# Nanobody substitutions against a Hin recombinational enhancer-binding protein

The target is the Hin recombinational enhancer-binding protein from Moraxellaceae.

Target sequence: MSITPANADPTAVTQTTAAPNPASAHHAFHADLPSLSEHVAIVVQQYLDTLGDEPASDLYALMLSQLEQPLLQVLLAHTRGNQSQVAAMLGINRGTLRKKLKMYGLLK

Starting nanobody: EVQLQASGGGLVQAGGSLRLSCAASRSISSFDVMGWYRQAPGKQRELVASILSTGVTYYPDSVKGRFAISRDNAENTVYLQMNSLKPEDTAVYYCNTMDKYDRDFWGQGTQVTVSS

The predicted pose of the binder on its target:
């Protein structure tokens, strides 16, 4: 009995602005974009603000999933599902990659 | 290889709760990832909860806050507690694990029907 696992929809993973001429591409102005570390700080602060006075729990797992899930989705889309290439790009072995994909429901 | 036996499905009123069980034929402490999936008629099967051997859990937004996965290594069983059930949760629910050789093992499904 073969059952197909549910797949995440990767079509919303990467977003570029409207097709500008090359002079207006967002990647040309790296100094104007928040860094990854700045985005993490924003997300962590928002999480803490939502908690109010409640103690934080599982913050590491929450933050890790916020990073890993979109990262894996973008790389899978970029490589057209080539898991070996994704693993090489991430610097992890394929078995480790597959466990992460399974956890997030991204493994067929 | 492992055999998985899912149980605990049934008919429940909206707003109610059910607890699904997935009994494994051998120790679950050796499996890094275990999970629950569901498939409604005409839809693709989707993950609803996963748990790592470390105890770390993951839930998609559609069930977060309502469903809770847990594991009991002594009983070789993984549970899915489903609260605040909605008609949209009506589906066949399957448990799954992947071994260290990347082999998938699926249980037989158990039907959950949530009436309005």
């Amino acid at each position: 009995m073969s059952i197909t696992p549910a797949n995440a929809d990767p079509t919303a993973v990467t977003q570029t602005t409207a097709a500008p001429n090359p002079a207006s591409a967002h990647h040309a102005f790296h100094a104007d974009l928040p860094s990854l570390s700045e985005h993490v700080a924003i997300v962590v602060q928002q999480y803490l603000d939502t908690l109010g006075d409640e103690p934080a729990s599982d913050l590491y797992a929450l933050m890790l999933s916020q990073l890993e899930q979109p990262l894996l989705q973008v790389l899978l889309a970029h490589t057209r599902g080539n898991q070996s290439q994704v693993a090489a790009m991430l610097g992890i072995n394929r078995g480790t990659l597959r466990k992460k994909l399974k956890m997030y429901g991204l493994l067929k | 290889e492992v055999q998985l036996q899912a149980s605990g499905g049934g008919l429940v009123q909206a707003g109610g709760s059910l607890r699904l069980s997935c009994a494994a034929s051998r120790s679950i402490s050796s499996f890094d990832v275990m999970g629950w999936y569901r498939q409604a008629p005409g839809k693709q099967r989707e993950l609803v909860a996963s748990i790592l051997s470390t105890g770390v859990t993951y839930y998609p937004d559609s069930v977060k806050g309502r469903f809770a996965i847990s594991r009991d290594n002594a009983e070789n069983t993984v549970y899915l507690q489903m609260n605040s059930l909605k008609p949209e949760d009506t589906a066949v629910y399957y448990c799954n694990t992947m071994d260290k050789y990347d082999r998938d093992f699926w249980g037989q499904g158990t039907q959950v029907t949530v009436s309005s």

All structures and binding changes here are computed predictions, not measurements.

## The contacts with target R98, K99 and K102

The first mutant is D32→N, in the binder's CDR1 (numbering is sequential along each chain). D32 lies against target K99 and forms a salt bridge with it. Carrying D32→N, the binder is predicted to attach about as firmly as its parent, the starting design, which stays in place. The asparagine still rests against K99 but cannot form the salt bridge, so that charge pair seems dispensable.

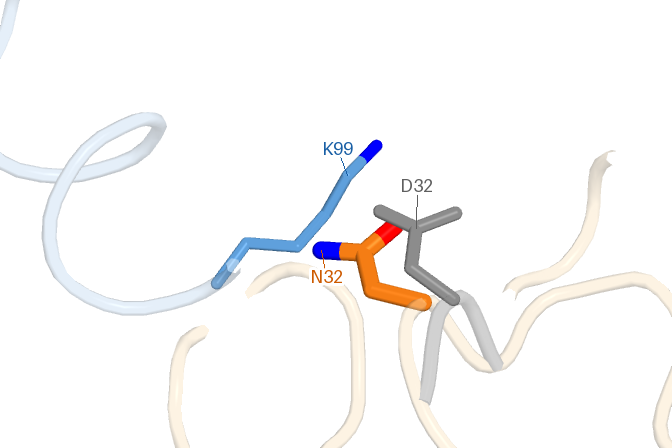
D32→N beside target K99, with the old side chain gray, the new one orange and the target blue. Only one of the repeated predictions is pictured each time, with dashes for its possible hydrogen bonds; only those that persist from model to model count as bonds in the text.

Next comes T57→E/D102→W/D104→E. Binder T57 in CDR2 only grazes target M103, while in CDR3, D102 packs and pairs with target R98 and D104 pairs with target K102. Predicted affinity falls far below the parent's. The mutant has no reliable bound pose. A bulky tryptophan may fit poorly where an acid meets the arginine, but the three substitutions cannot be separated.

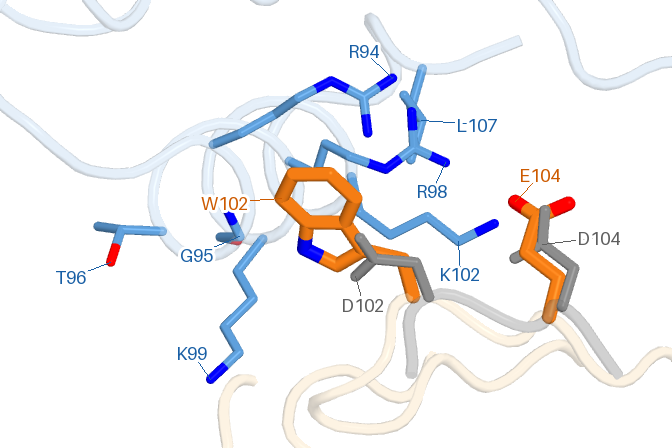
D102→W/D104→E laid onto the parent's pose, near target R98, K99 and K102.

In S30→N/V56→F/M98→D, binder S30 has no lasting target contact, V56 brushes target A61 and M103, and M98 in CDR3 nestles among target R98, K99, K102 and L107. Binding is assessed as much weaker than the parent's in the model, and no dependable pose emerges. An acid looks attractive among basic residues, but arginine and lysine also have long hydrocarbon stems, which methionine can cover and aspartate cannot. That is a plausible cause, though the other two substitutions may contribute.

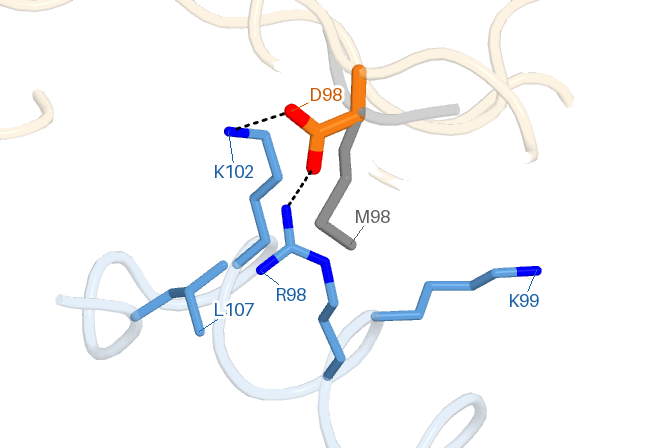
M98→D among target R98, K99, K102 and L107.

## CDR2 and the surface around target M103

Binder Y58 lies against target Q69, M103 and Y104 and hydrogen-bonds to Q69. According to the structural model, Y58→K greatly decreases binding. The complex can no longer be placed with confidence. Lysine probably fails to replace the ring's broad packing surface, and it brings positive charge to an already basic site.

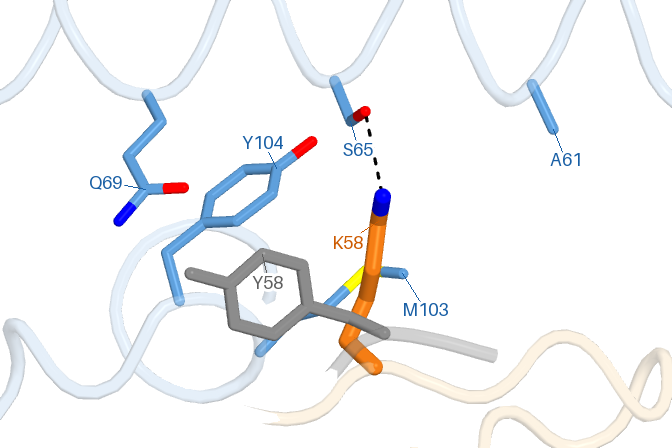
Y58→K near target S65, Q69, M103 and Y104.

Binder L52 also rests on target M103. If L52→P is tested, it is expected to come out behind the parent. Its pose is uncertain. Proline has less reach than leucine and restricts the backbone, so it may disturb both the contact and the shape of CDR2.

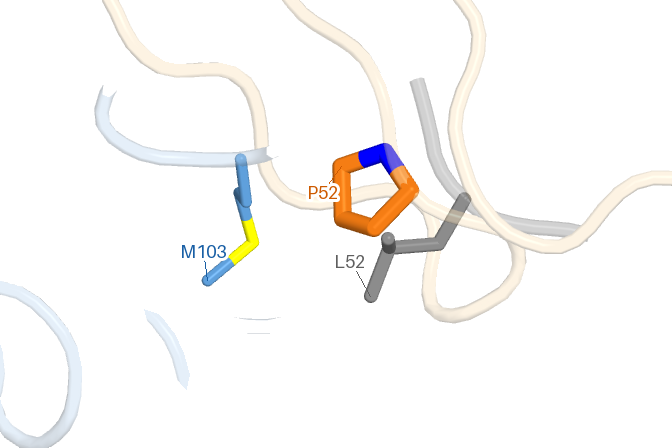
L52→P beside target M103.

Now consider L52→V, which replaces the same leucine on target M103 and tends to leave predicted binding alone. Valine keeps the M103 contact, and binder V56 now settles against target A61. A smaller aliphatic side chain apparently suffices here, but with no gain the parent keeps its leucine.

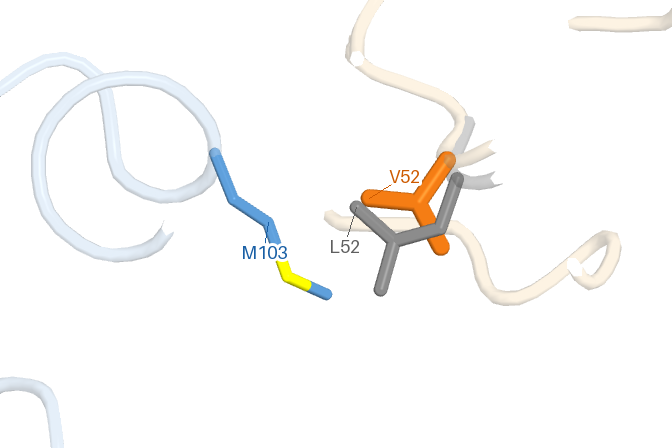
L52→V beside target M103.

## CDR1 and CDR2 beside the target's lysines

D32→N/V33→S/D102→Y alters binder D32, paired with target K99, V33, which leans on target K102, and D102, paired with target R98. Carrying these substitutions, the binder is predicted to attach far less firmly. There is no trustworthy pose to inspect. Since D32→N is tolerated alone, suspicion falls on the other two, or on the cumulative loss of acidic and nonpolar contacts.

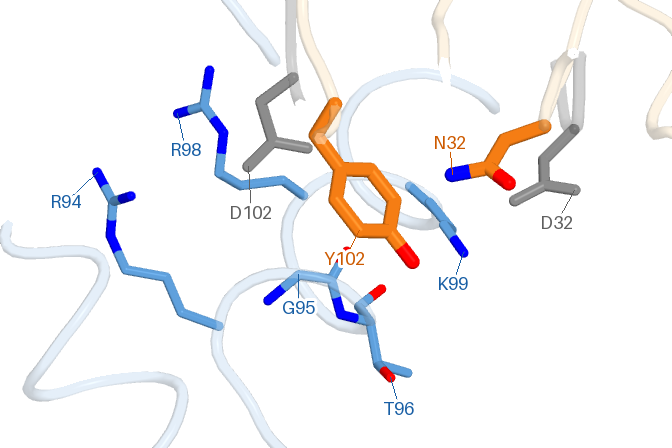
D102→Y/D32→N laid onto the parent's pose, near target R98 and K99.

S53→N changes a binder serine in CDR2 that has no consistent contact with the target. Computed affinity roughly matches the parent's, and the substitution is not kept. The asparagine just reaches target K99, presumably too lightly to matter.

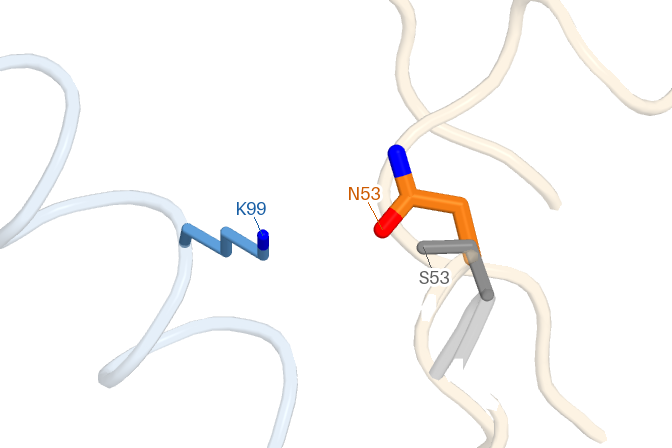
S53→N near target K99.

V33→A trims the binder valine that leans on target K102. Modelled binding is much weaker than the parent's, with no well-defined pose. Alanine is still nonpolar, so the likely problem is lost volume against the lysine's stem, or lost support for neighbouring binder side chains. This also makes V33→S a credible culprit in the earlier triple mutant.

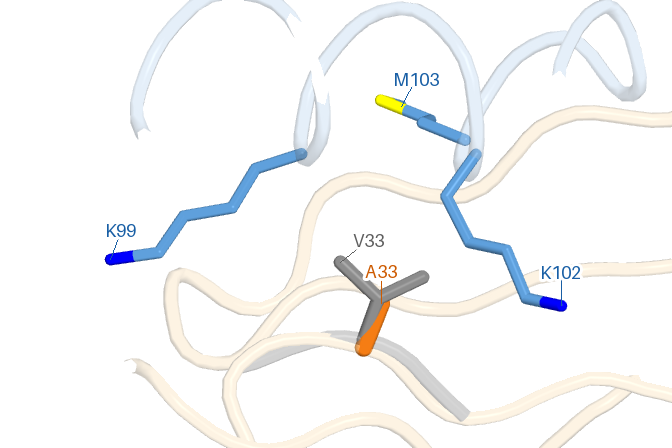
V33→A laid onto the parent's pose, near target K99, K102 and M103.

## CDR3 around target K102

In V56→T/M98→W/K100→Y, binder V56 skims target A61 and M103, M98 sits among target R98, K99, K102 and L107, and binder K100 makes no steady contact. According to the structural model, the combination greatly increases binding, and it becomes the parent.

Binder W98 touches the same target residues as the methionine, T56 still only skims the surface, and Y100 has no steady contact either. The gain comes even though binder Y58 loses its hydrogen bond to target Q69 and binder D102 stops packing against target R98, keeping only the salt bridge. Tryptophan's broad ring could cover the hydrocarbon stems better and make cation–π interactions, while removing a binder lysine could ease repulsion from this basic surface. None of the three is tested alone, so the credit belongs to the set.

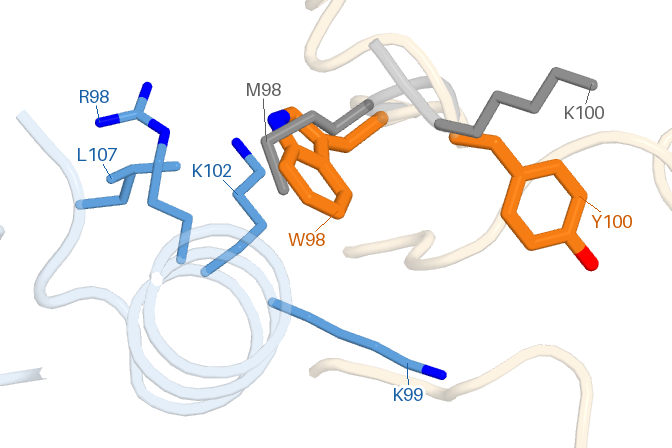
M98→W/K100→Y near target R98, K99, K102 and L107.

Binder N96 hydrogen-bonds to target K102. If N96→D is tested, it is expected to finish about level with the parent, so N96 stays. The hydrogen bond becomes a salt bridge. Binder D104 already pairs with this lysine, and another acid may gain too little to outweigh the cost of shedding its water.

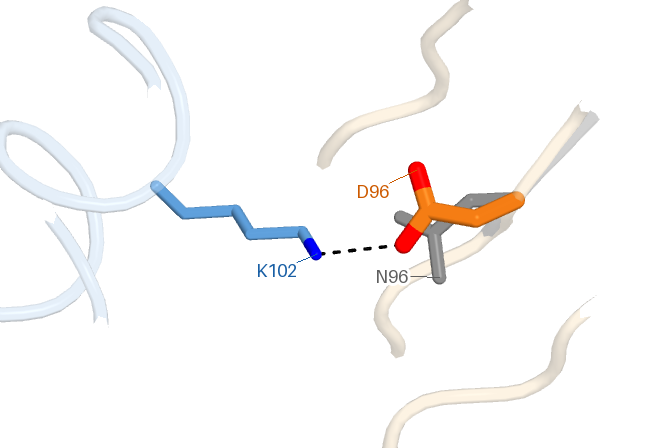
N96→D beside target K102.

## Binder positions 50 and 52, and the CDR1 loop

Consider S50→R, which replaces a binder serine that sits against target M103 and hydrogen-bonds to its backbone. It tends to worsen predicted binding sharply, leaving no credible pose. Serine's close approach to the backbone suggests there is little room for arginine, and the positive charge is probably unwelcome near target K102.

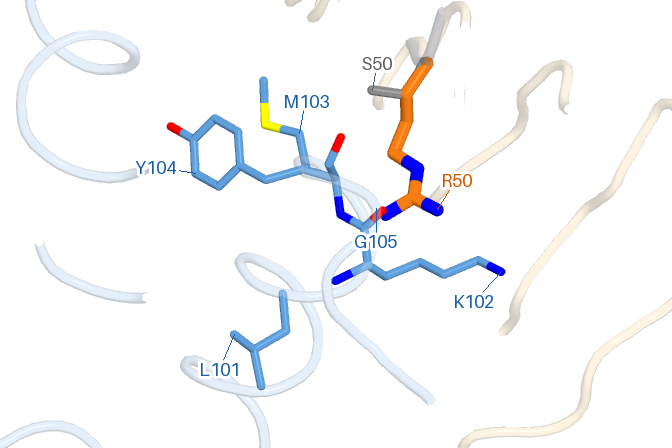
S50→R laid onto the parent's pose, near target K102, M103, Y104 and G105.

In the current parent, binder L52 touches target K99 as well as M103. Carrying L52→F, the binder is predicted to hold on much less firmly. The model cannot settle on a bound arrangement. Given that valine is tolerated in the starting design, this looks like a spot for a modest aliphatic group, where a rigid ring is too large or the wrong shape.

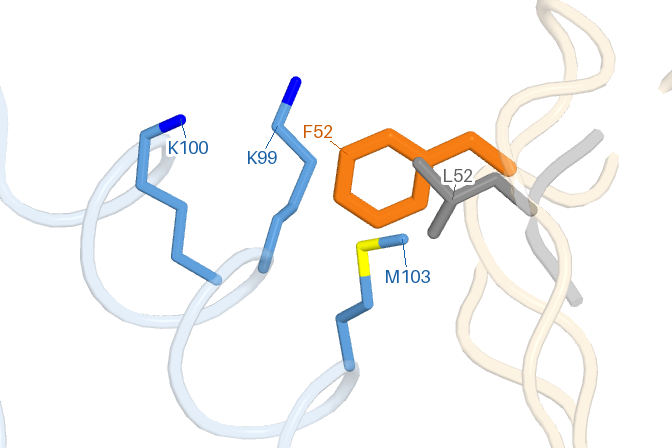
L52→F near target K99, K100 and M103.

S50→H returns to the binder serine bonded to the backbone of target M103. Predicted affinity is greatly decreased relative to the parent, and the pose is again unreliable. Histidine can form hydrogen bonds and is usually uncharged, so crowding is a simpler explanation than charge for both this result and that of arginine.

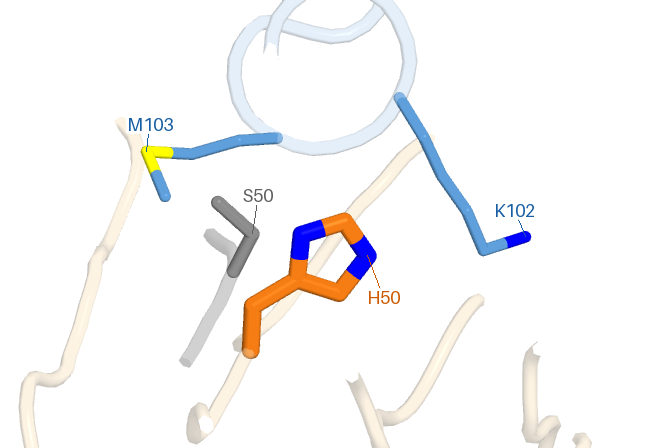
S50→H beside target K102 and M103.

I28→L changes a binder residue in CDR1 that makes no regular contact with the target. Binding is computed to be stronger than the parent's, and this mutant becomes the new parent. The leucine has no steady target contact either, so the contacts do not explain the gain. An effect on how CDR1 sits is possible, but that is a guess.

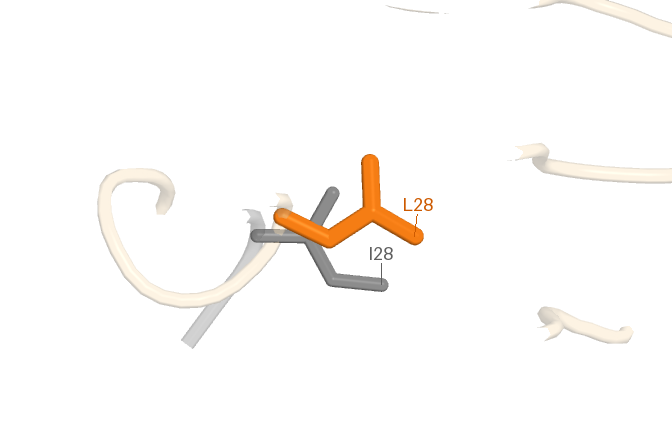
I28→L, with no target residue close enough to be drawn.

S50→T/L52→W/T57→V replaces binder S50, bonded to the target M103 backbone, L52, resting on target K99 and M103, and T57, which now has no lasting contact. According to the structural model, this decreases binding by a wide margin and yields no convincing pose. Tryptophan at 52 would fit the crowding suspected with phenylalanine. The mutant therefore cannot tell us whether threonine alone would be tolerated at 50.

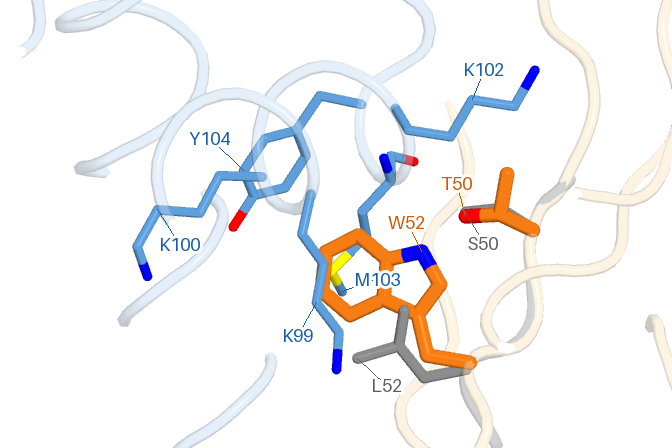
L52→W/S50→T laid onto the parent's pose, near target K99, K102, M103 and Y104.

S50→R is then tried on the parent carrying L28, where the binder serine still bonds to the target M103 backbone. It is expected to come out far behind that parent. As before, no secure pose is found, which suggests that the CDR1 substitution does nothing to make room here.

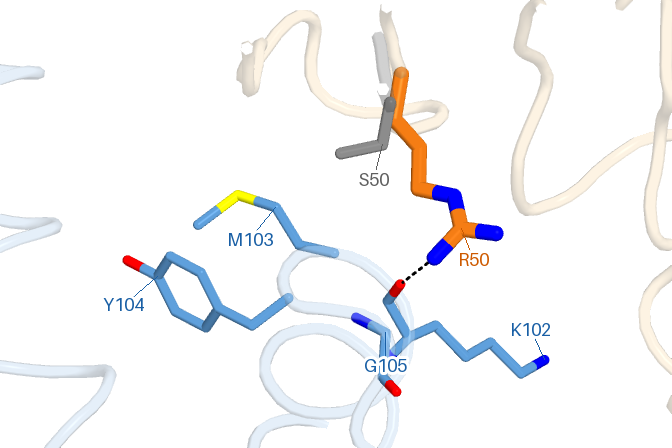
S50→R near target K102, M103, Y104 and G105.

## The rim of the basic patch

Consider D32→Q/S50→N/W98→Y. Binder D32 pairs with target K99, S50 bonds to the target M103 backbone, and W98 lies across target R98, K99, K102 and L107. Together the substitutions tend to worsen predicted binding severely.

Binder N50 hydrogen-bonds to the backbone of target K102 and M103, but Q32 hardly reaches K99, and Y98 keeps K102 and L107 while losing R98 and K99. Binder L52 also lets go of target K99, and binder D102 loses its salt bridge to target R98. The extra backbone bond evidently does not compensate for pulling away from R98 and K99. The smaller ring at 98 may be responsible, or N50 may shift the whole binder.

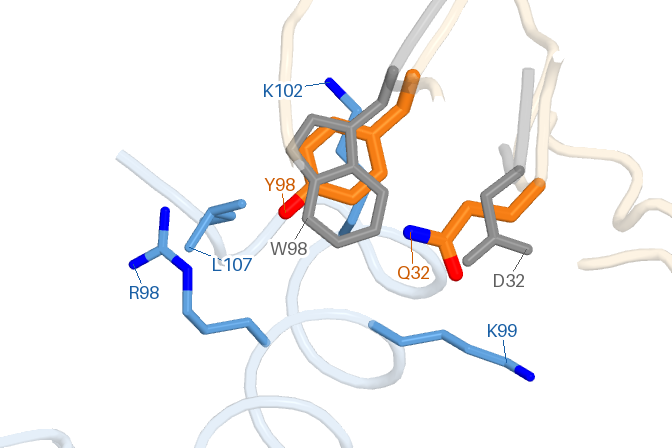
W98→Y/D32→Q near target R98, K99, K102 and L107.

D104→V removes a binder aspartate that forms a salt bridge with target K102. With this substitution, the binder is predicted to attach about as firmly as the parent, which is retained. The valine has no steady contact, and the neighbours rearrange. Binder Y37 and N96 lose their hydrogen bonds to target K102, Y37 now lies against target G105, and binder W98 slips off target R98. Meanwhile binder D102 picks up a salt bridge to K102, which may explain why the loss costs so little.

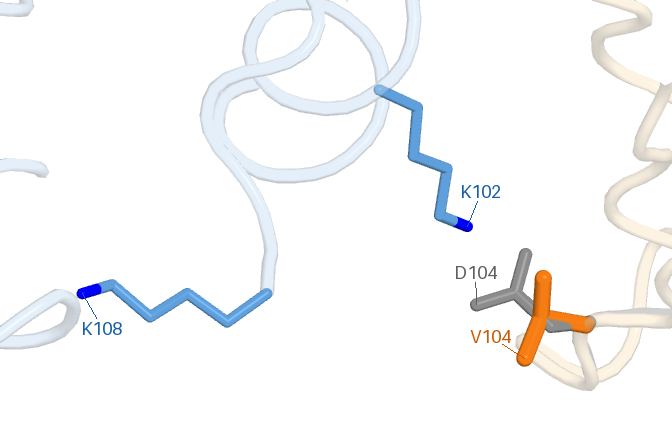
D104→V near target K102 and K108.

## The interface as a whole

The best design carries I28→L/V56→T/M98→W/K100→Y. It is predicted to bind far better than the starting nanobody, and its modelled interface is moderately confident.

Final sequence: EVQLQASGGGLVQAGGSLRLSCAASRSLSSFDVMGWYRQAPGKQRELVASILSTGTTYYPDSVKGRFAISRDNAENTVYLQMNSLKPEDTAVYYCNTWDYYDRDFWGQGTQVTVSS

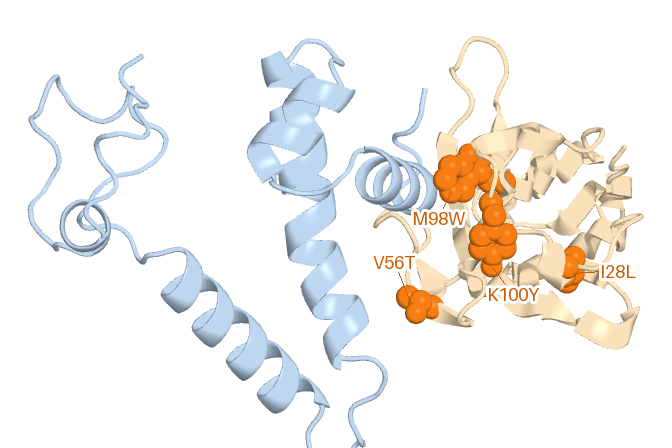
The final complex, with the target pale blue, the binder pale orange and the side chains that differ from the start as orange spheres.

The predictions favor a binder that covers the nonpolar parts of a basic, largely helical patch. Against target R98, K99, K102 and L107, they favor a large hydrophobic residue at binder position 98. Tryptophan is the best supported, although it arrives together with T56 and Y100. Binder V33 should keep its bulk against target K102.

Around target M103, the preferred binder residues are a small serine at 50 for the backbone hydrogen bond, leucine or valine at 52, and tyrosine at 58, whose packing on target M103 and Y104 seems to matter more than its bond to Q69. Framework L47 completes this side against target Y104 and G105. Away from the contacts, leucine is favored at binder position 28 for reasons that remain unclear.

Individual salt bridges look more negotiable. Binder D32 or D104 can be replaced with little predicted change, and an acid at 96 adds nothing evident. Binder D102 is worth keeping opposite target R98, since both mutants that replace it fare badly, though neither isolates it. The predictions argue against bulky residues at binder positions 50 and 52, proline at 52, alanine at 33 and lysine at 58, and, less directly, against giving up the packing at 98 for a charge.